Target, NADH dehydrogenase from Thermotogae (possibly a single domain of it): MSKVKVEICVGTTCHIMGSYALVDTLESLPSWIKEKIDYKLSPCFDVCHGHMKPPIVKVEGQYYENMTPDDLKRVIMEILERGDKI

Starting nanobody (VHH): EVQLLESGGGEVQPGGSLRLSCAASGFTFSDYYMHWYRQAPGKQREWVSTINREGDTLYAESVKGRFTISRDNAKNTLYLQMSSLRAEDTAVYYCARTDTERPLSLVWGQGTLVTVKP

Predicted complex (target, then binder):
Amino acid sequence: MSKVKVEICVGTTCHIMGSYALVDTLESLPSWIKEKIDYKLSPCFDVCHGHMKPPIVKVEGQYYENMTPDDLKRVIMEILERGDKI
Amino acid sequence: EVQLLESGGGEVQPGGSLRLSCAASGFTFSDYYMHWYRQAPGKQREWVSTINREGDTLYAESVKGRFTISRDNAKNTLYLQMSSLRAEDTAVYYCARTDTERPLSLVWGQGTLVTVKP
């Protein structure tokens, strides 16, 4: 199973709105999750998300708005659980 | 029929401890991730902790280091050991499992009330 792809927007607006907490969250994940995740930081030049509220994270191709550390953990867990059912 | 029944709630002083239990029936308990959620008065339900099939755990930041999720697959029971309780932990606590027919939905128990009050 390929790793779960996570992209954290660290552009200026997302940085001000708290993307650092999301990066800290990923770095502090337990090893059993961390080994299943591949993440990168994305400089946000693109403000074309319309009505999405920062900070924005892209997980497995889906954008998530107004993300908190616990929201990020929850979303990752949902994706991992879904993959384990097959 | 899938059933989840939470118990162990009650009143406790700040700094105190409680142990919640969730009795599961109607499905193969050991095949599922199990979750705790909570809902404080006037707020949306929030995720607290998850335990996978192998017993590996993850916690919300607000409870990390104070709460311990565990499971006993032989007893079909999920636990939440809560310690160093604070006023903001006051909520109805729910045991949950993913709904296999509606992938973005959860199957919930009835909840057990935890009140942290001096």
């Amino acid at each position: 199973m390929s790793k779960v792809k996570v992209e954290i927007c660290v552009g200026t607006t997302c940085h001000i709105m708290g993307s650092y907490a999301l990066v800290d969250t990923l770095e502090s994940l337990p090893s059993w999750i961390k080994e299943k995740i591949d993440y990168k930081l994305s400089p946000c030049f693109d403000v074309c998300h319309g009505h999405m509220k920062p900070p924005i994270v892209k997980v497995e191709g889906q954008y998530y708005e107004n993300m908190t550390p616990d929201d990020l953990k929850r979303v990752i867990m949902e994706i991992l659980e879904r993959g384990d059912k097959i | 029929e899938v059933q989840l029944l939470e118990s162990g709630g009650g009143e406790v002083q700040p700094g105190g401890s409680l142990r919640l239990s969730c009795a599961a029936s109607g499905f193969t308990f050991s095949d599922y991730y199990m979750h705790w959620y909570r809902q404080a008065p006037g707020k949306q339900r929030e995720w607290v902790s998850t335990i996978n099939r192998e017993g590996d755990t993850l916690y919300a930041e607000s409870v990390k280091g104070r709460f311990t999720i565990s499971r006993d697959n032989a007893k079909n029971t999920l636990y939440l050991q809560m310690s160093s309780l604070r006023a903001e932990d006051t909520a109805v606590y729910y045991c949950a499992r993913t709904d296999t027919e509606r992938p973005l939905s959860l199957v919930w128990g009835q909840g057990t009330l935890v009140t942290v009050k001096p």

The site is mostly helical. It combines a hydrophobic patch around target P30, W32, I33 and M77 with charged residues, including D70, K73, R74, E81 and D84. The binder meets it with all three CDR loops and part of its framework. Residues are numbered sequentially along each chain, without an antibody numbering scheme. All structures and outcomes here are model predictions, so experiments might show something different.

## Candidate 1

Q: What does D56V in CDR2 do to the starting design?

A: D56V makes it a poorer predicted binder, so the start remains the running best. Valine lies against target W32 as aspartate does, and binder L58 gains contact with target L29. However, binder T57 loses its backbone hydrogen bond to W32, suggesting that the branched side chain disturbs the loop.

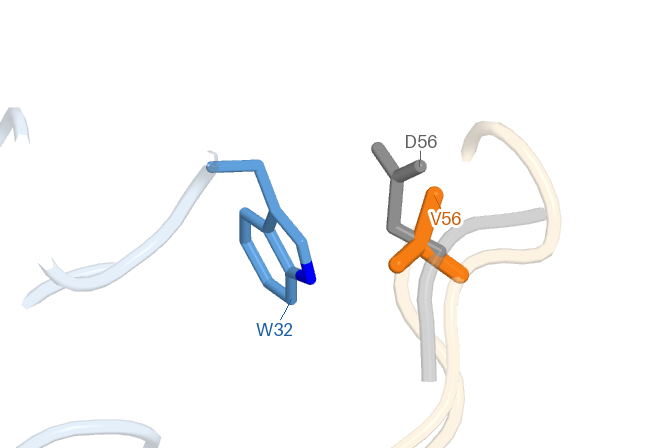
D56V beside target W32, with the old side chain gray, the new one orange and target residues blue. Each close-up shows one of several predicted models, with close polar atoms joined by dashes; the text goes by what most predictions agree on, which may be fewer bonds.

## Candidate 2

Q: How does T100Q in CDR3 fare?

A: T100Q gives a better predicted binder and becomes the running best. Threonine only grazes target K85, and glutamine has no lasting partner. Elsewhere, binder D31 and R53 both settle against target I86, so any benefit may be indirect.

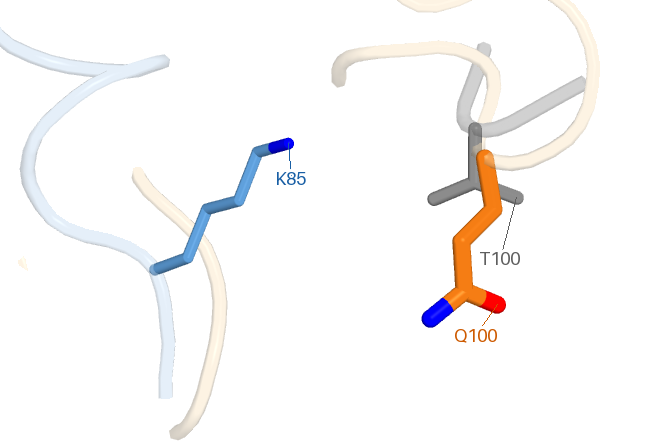
T100Q with target K85.

## Candidate 3

Q: What follows from L104W in CDR3?

A: L104W leaves predicted binding about the same and is not kept. Leucine just brushes target R82, and tryptophan, despite its larger surface, finds no stable contact.

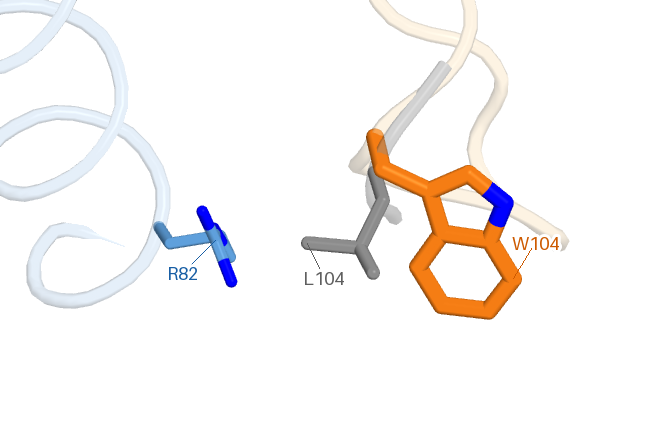
L104W with target R82.

## Candidate 4

Q: How does R53E in CDR2 compare with the running best?

A: R53E is a poorer predicted binder and is dropped. Arginine forms a salt bridge with target D84, hydrogen-bonds to its backbone, and rests against both D84 and I86. Glutamate gives these up and puts a negative charge near D84, probably turning attraction into repulsion.

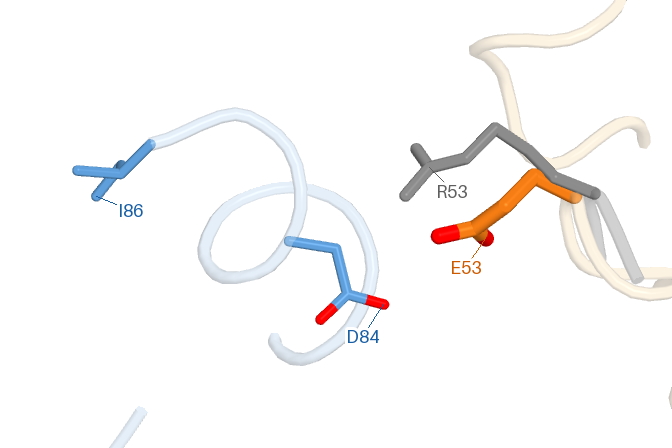
R53E with target D84 and I86.

## Candidate 5

Q: What is the effect of Y33I in CDR1?

A: Y33I yields a far poorer predicted binder and is rejected. Tyrosine lies across target M77, E81 and D84 and hydrogen-bonds to D84. Isoleucine has neither the ring nor the hydroxyl, a plausible cause, although this candidate cannot be placed on the target reliably enough to read its contacts.

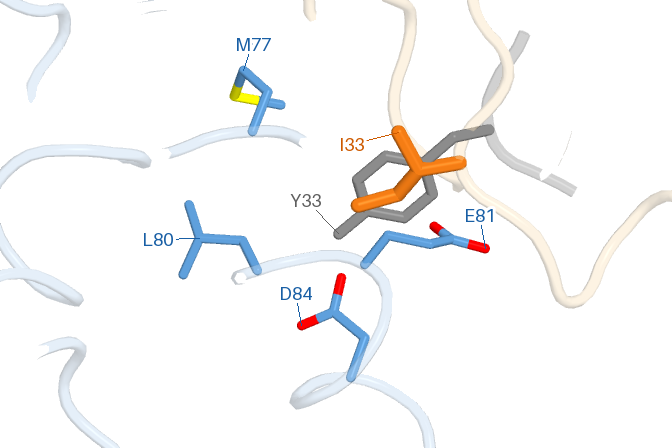
Y33I with target M77, L80, E81 and D84.

## Candidate 6

Q: What does Y33R do at that position?

A: With Y33R the design is a far poorer predicted binder, so tyrosine stays. Arginine might seem suited to the acidic target residues E81 and D84, but no dependable binding arrangement emerges. Positive charge apparently cannot replace the packing of an aromatic ring here.

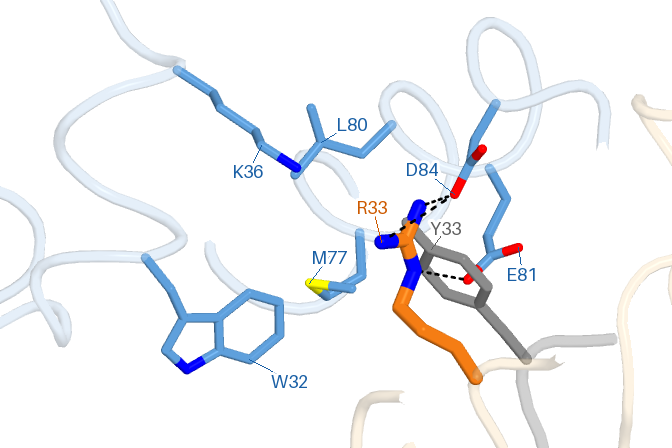
Y33R with target W32, K36, M77, L80, E81 and D84.

## Candidate 7

Q: Where does T57A in CDR2 rank?

A: T57A is about level with the running best and is not adopted. The backbone hydrogen bond to target W32 gives way to glancing contact with P30 and W32, while binder L58 reaches target L29. Neither the threonine side chain nor that bond appears essential.

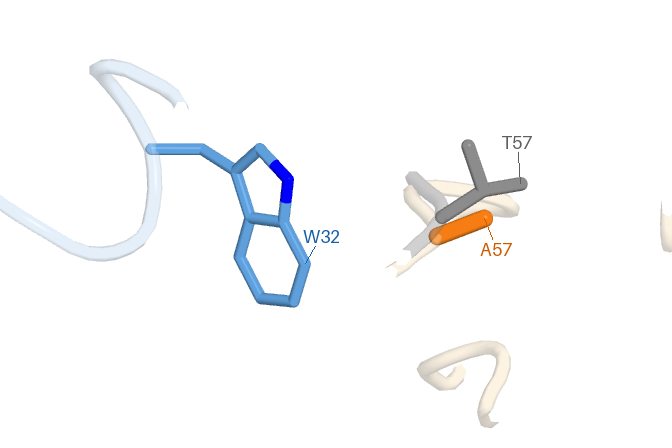
T57A with target W32.

## Candidate 8

Q: How does D56V fare with T100Q in place?

A: Here D56V produces a far poorer predicted binder and is discarded. Valine still meets target W32, but binder T57 loses its backbone bond to W32, and binder R53 leaves target I86. New contacts, binder Y33 against target L80 and a hydrogen bond from binder Y37 to target E78, do not compensate. Since T57A sheds the same backbone bond harmlessly, that loss alone cannot explain the drop.

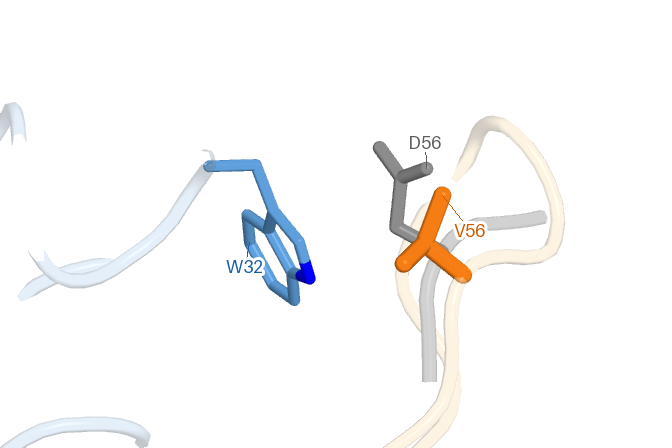
D56V with target W32.

## Candidate 9

Q: What happens with Y33W in CDR1?

A: Y33W is a better predicted binder and joins T100Q in the running best. Tryptophan keeps tyrosine's contacts with target M77, E81 and D84, including the hydrogen bond to D84, and extends to target W32 and L80. The larger ring system probably covers the hydrophobic patch more fully while still offering a hydrogen-bond donor. Binder E61 also settles against target D70 and K73, while binder R53 loses its packing and backbone bond with target D84.

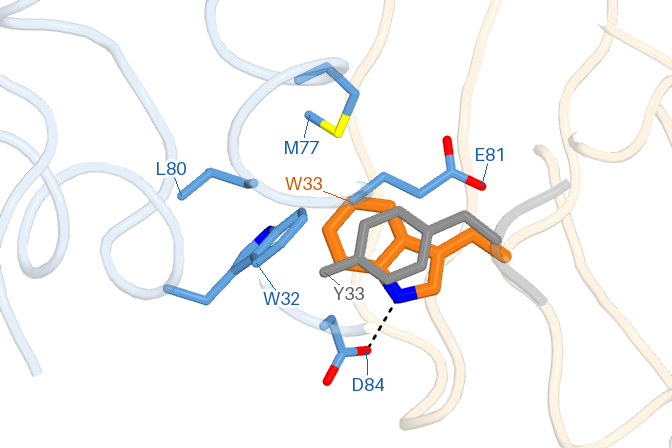
Y33W with target W32, M77, L80, E81 and D84.

## Candidate 10

Q: How does the design respond to W33N?

A: W33N makes it a far poorer predicted binder, and tryptophan is retained. The modelled complex is too uncertain to assign contacts. Asparagine can donate a hydrogen bond, but is presumably too small and polar to cover target W32, M77 and L80.

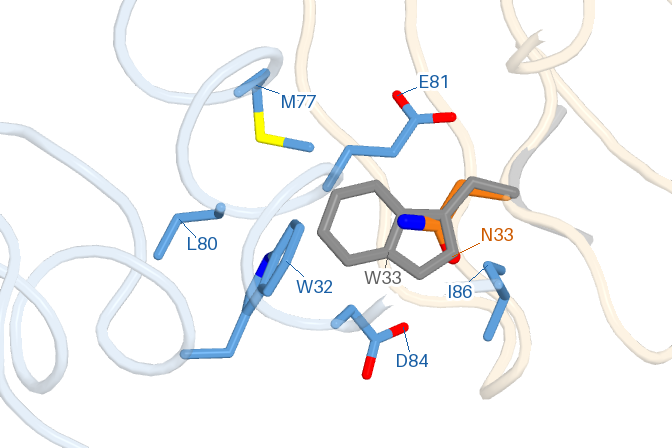
W33N with target W32, M77, L80, E81, D84 and I86.

## Candidate 11

Q: What comes of D56N in CDR2?

A: Predicted binding is essentially unchanged by D56N, and aspartate stays. Asparagine has nearly the same shape and also rests on target W32, which suggests that the negative charge is dispensable.

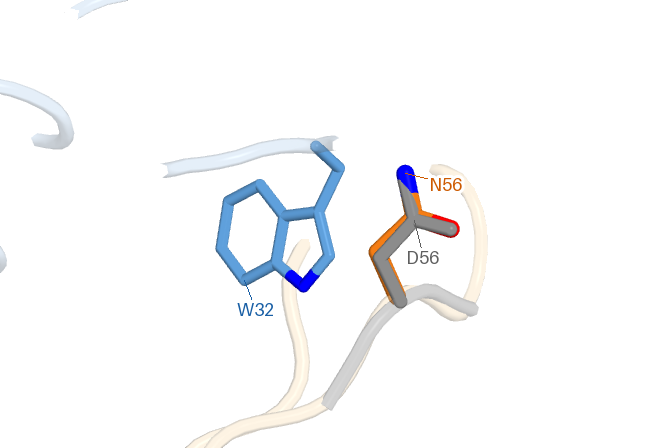
D56N with target W32.

## Candidate 12

Q: What does the charge reversal E101K in CDR3 do?

A: E101K gives a comparable predicted binder and is not carried forward. Neither glutamate nor lysine engages the target consistently, so the charge probably has little to act on.

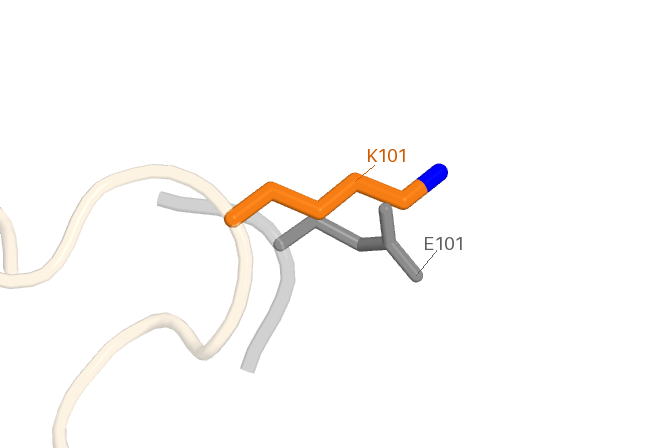
E101K, with no target residue near enough to be drawn.

## Candidate 13

Q: How does L58V in CDR2 compare?

A: L58V roughly ties with the running best, which keeps leucine. Both side chains touch target P30, I33 and M77, with valine trading target K73 for W32. Binder E61 also stops packing against target D70. The patch seems to accept either aliphatic residue.

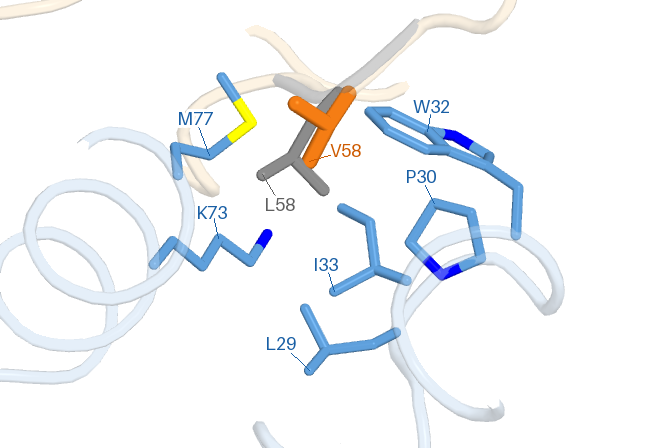
L58V with target L29, P30, W32, I33, K73 and M77.

## Candidate 14

Q: What is the outcome of L106R in CDR3?

A: A better predicted binder results from L106R, and the substitution enters the running best. Leucine makes no lasting contact with the target, whereas arginine forms a salt bridge with target E81. Its length and positive charge likely let it add to the contacts that binder W33, H35 and T98 already make with that glutamate.

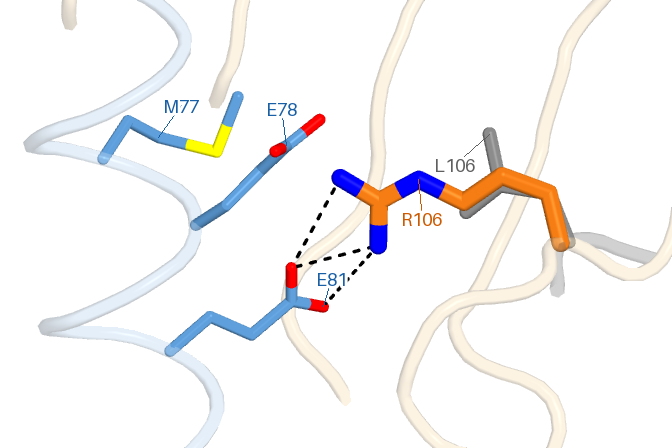
L106R with target M77, E78 and E81.

## Candidate 15

Q: How does T98R in CDR3 fare?

A: T98R makes little difference to predicted binding and is left out. Arginine keeps threonine's contact with target E81 and adds a hydrogen bond to its backbone, but binder P103 parts from target R82. The gain and loss may offset each other.

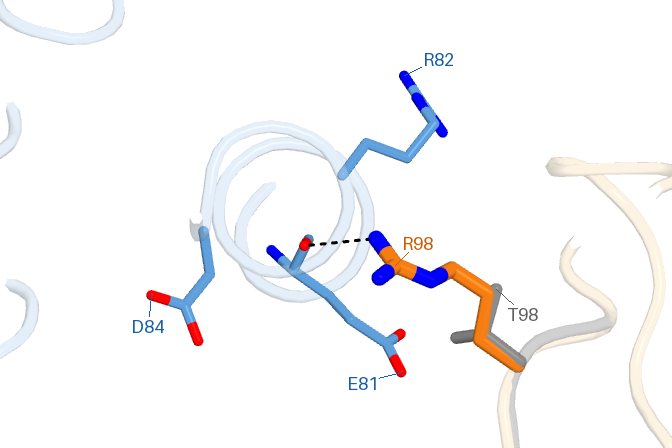
T98R with target E81, R82 and D84.

## Candidate 16

Q: What happens when Q100T restores the starting residue?

A: Q100T is a similar predicted binder, so glutamine remains. Neither residue holds a contact with the target, though binder P103 loses touch with target R82. Glutamine's earlier advantage does not show in this background, and the contacts do not say why.

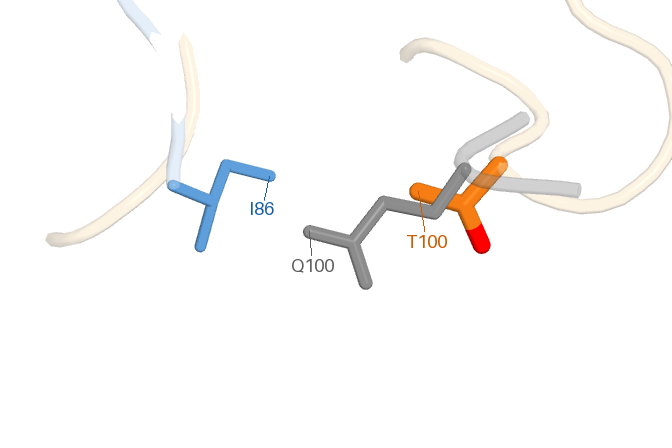
Q100T with target I86.

## Candidate 17

Q: What is the effect of L104G in CDR3?

A: L104G leaves predicted binding much as it is and is not adopted. Neither leucine nor glycine has a stable target partner, and the lost contact between binder P103 and target R82 seems to cost little. With tryptophan also tolerated, size appears unimportant here.

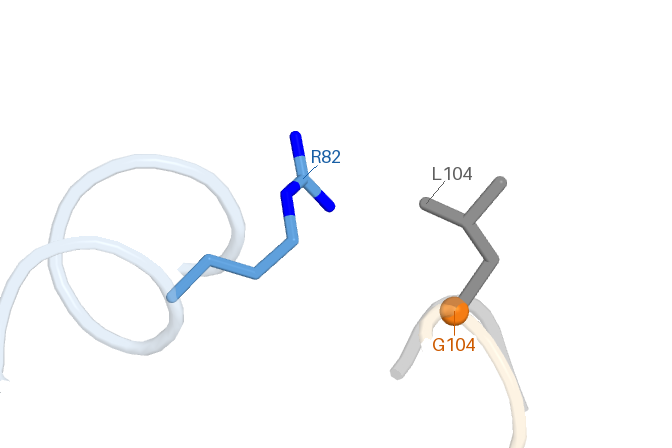
L104G with target R82.

## Candidate 18

Q: Where does R53D in CDR2 rank?

A: R53D is a poorer predicted binder than the running best, so arginine stays. The salt bridge to target D84 is replaced by neighbouring negative charges. As with R53E, lost attraction and added repulsion are the likely causes, even though binder E54 no longer sits close to D84.

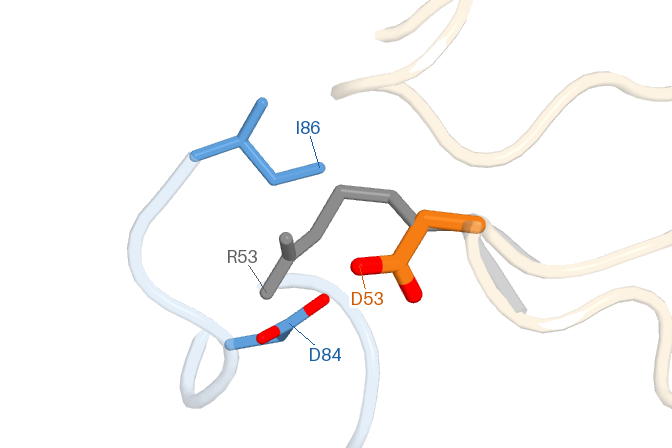
R53D with target D84 and I86.

## Candidate 19

Q: What does D56N do with L106R in place?

A: D56N again gives an equivalent predicted binder and is not kept. Contact with target W32 persists. Set beside the valine results, this suggests that shape or polarity matters more than charge at this position.

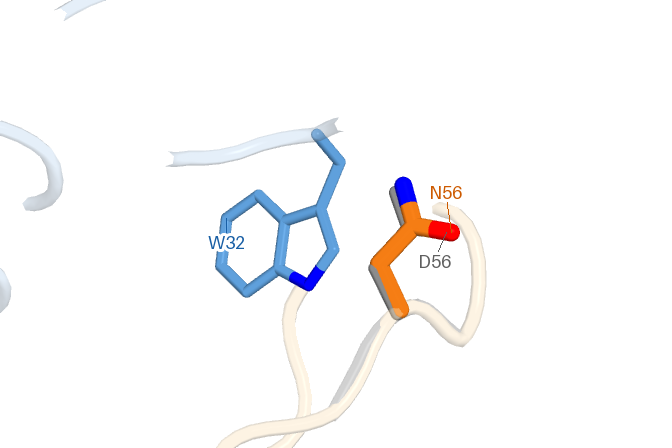
D56N with target W32.

## The overall best

The best design carries Y33W+T100Q+L106R. It is a far better predicted binder than the start, and its interface is modelled with confidence.

Final sequence: EVQLLESGGGEVQPGGSLRLSCAASGFTFSDYWMHWYRQAPGKQREWVSTINREGDTLYAESVKGRFTISRDNAKNTLYLQMSSLRAEDTAVYYCARTDQERPLSRVWGQGTLVTVKP

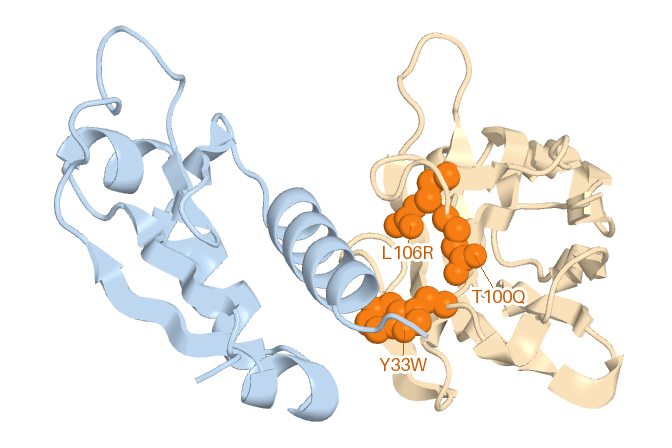
The whole final complex, with the target pale blue, the binder pale orange and side chains that differ from the start as orange spheres.

## What this target wants

Above all, the predictions favor a large aromatic residue with a hydrogen-bond donor at binder position 33. Tryptophan, spanning target W32, M77, L80, E81 and D84, does better than tyrosine. They also favor arginine at binder positions 53 and 106, paired with target D84 and E81 respectively.

On the hydrophobic patch, binder position 56 accepts aspartate or asparagine, and position 58 accepts leucine or valine. Binder H35, W47, T50, N52, Y59 and E61 also contribute contacts, but their preferences are untested. The substitutions tried at binder positions 57, 98, 101 and 104 change little, and the advantage of glutamine at 100 depends on the background.

The binder residues to avoid, according to the predictions, are isoleucine, arginine or asparagine at 33, an acidic side chain at 53, and valine at 56.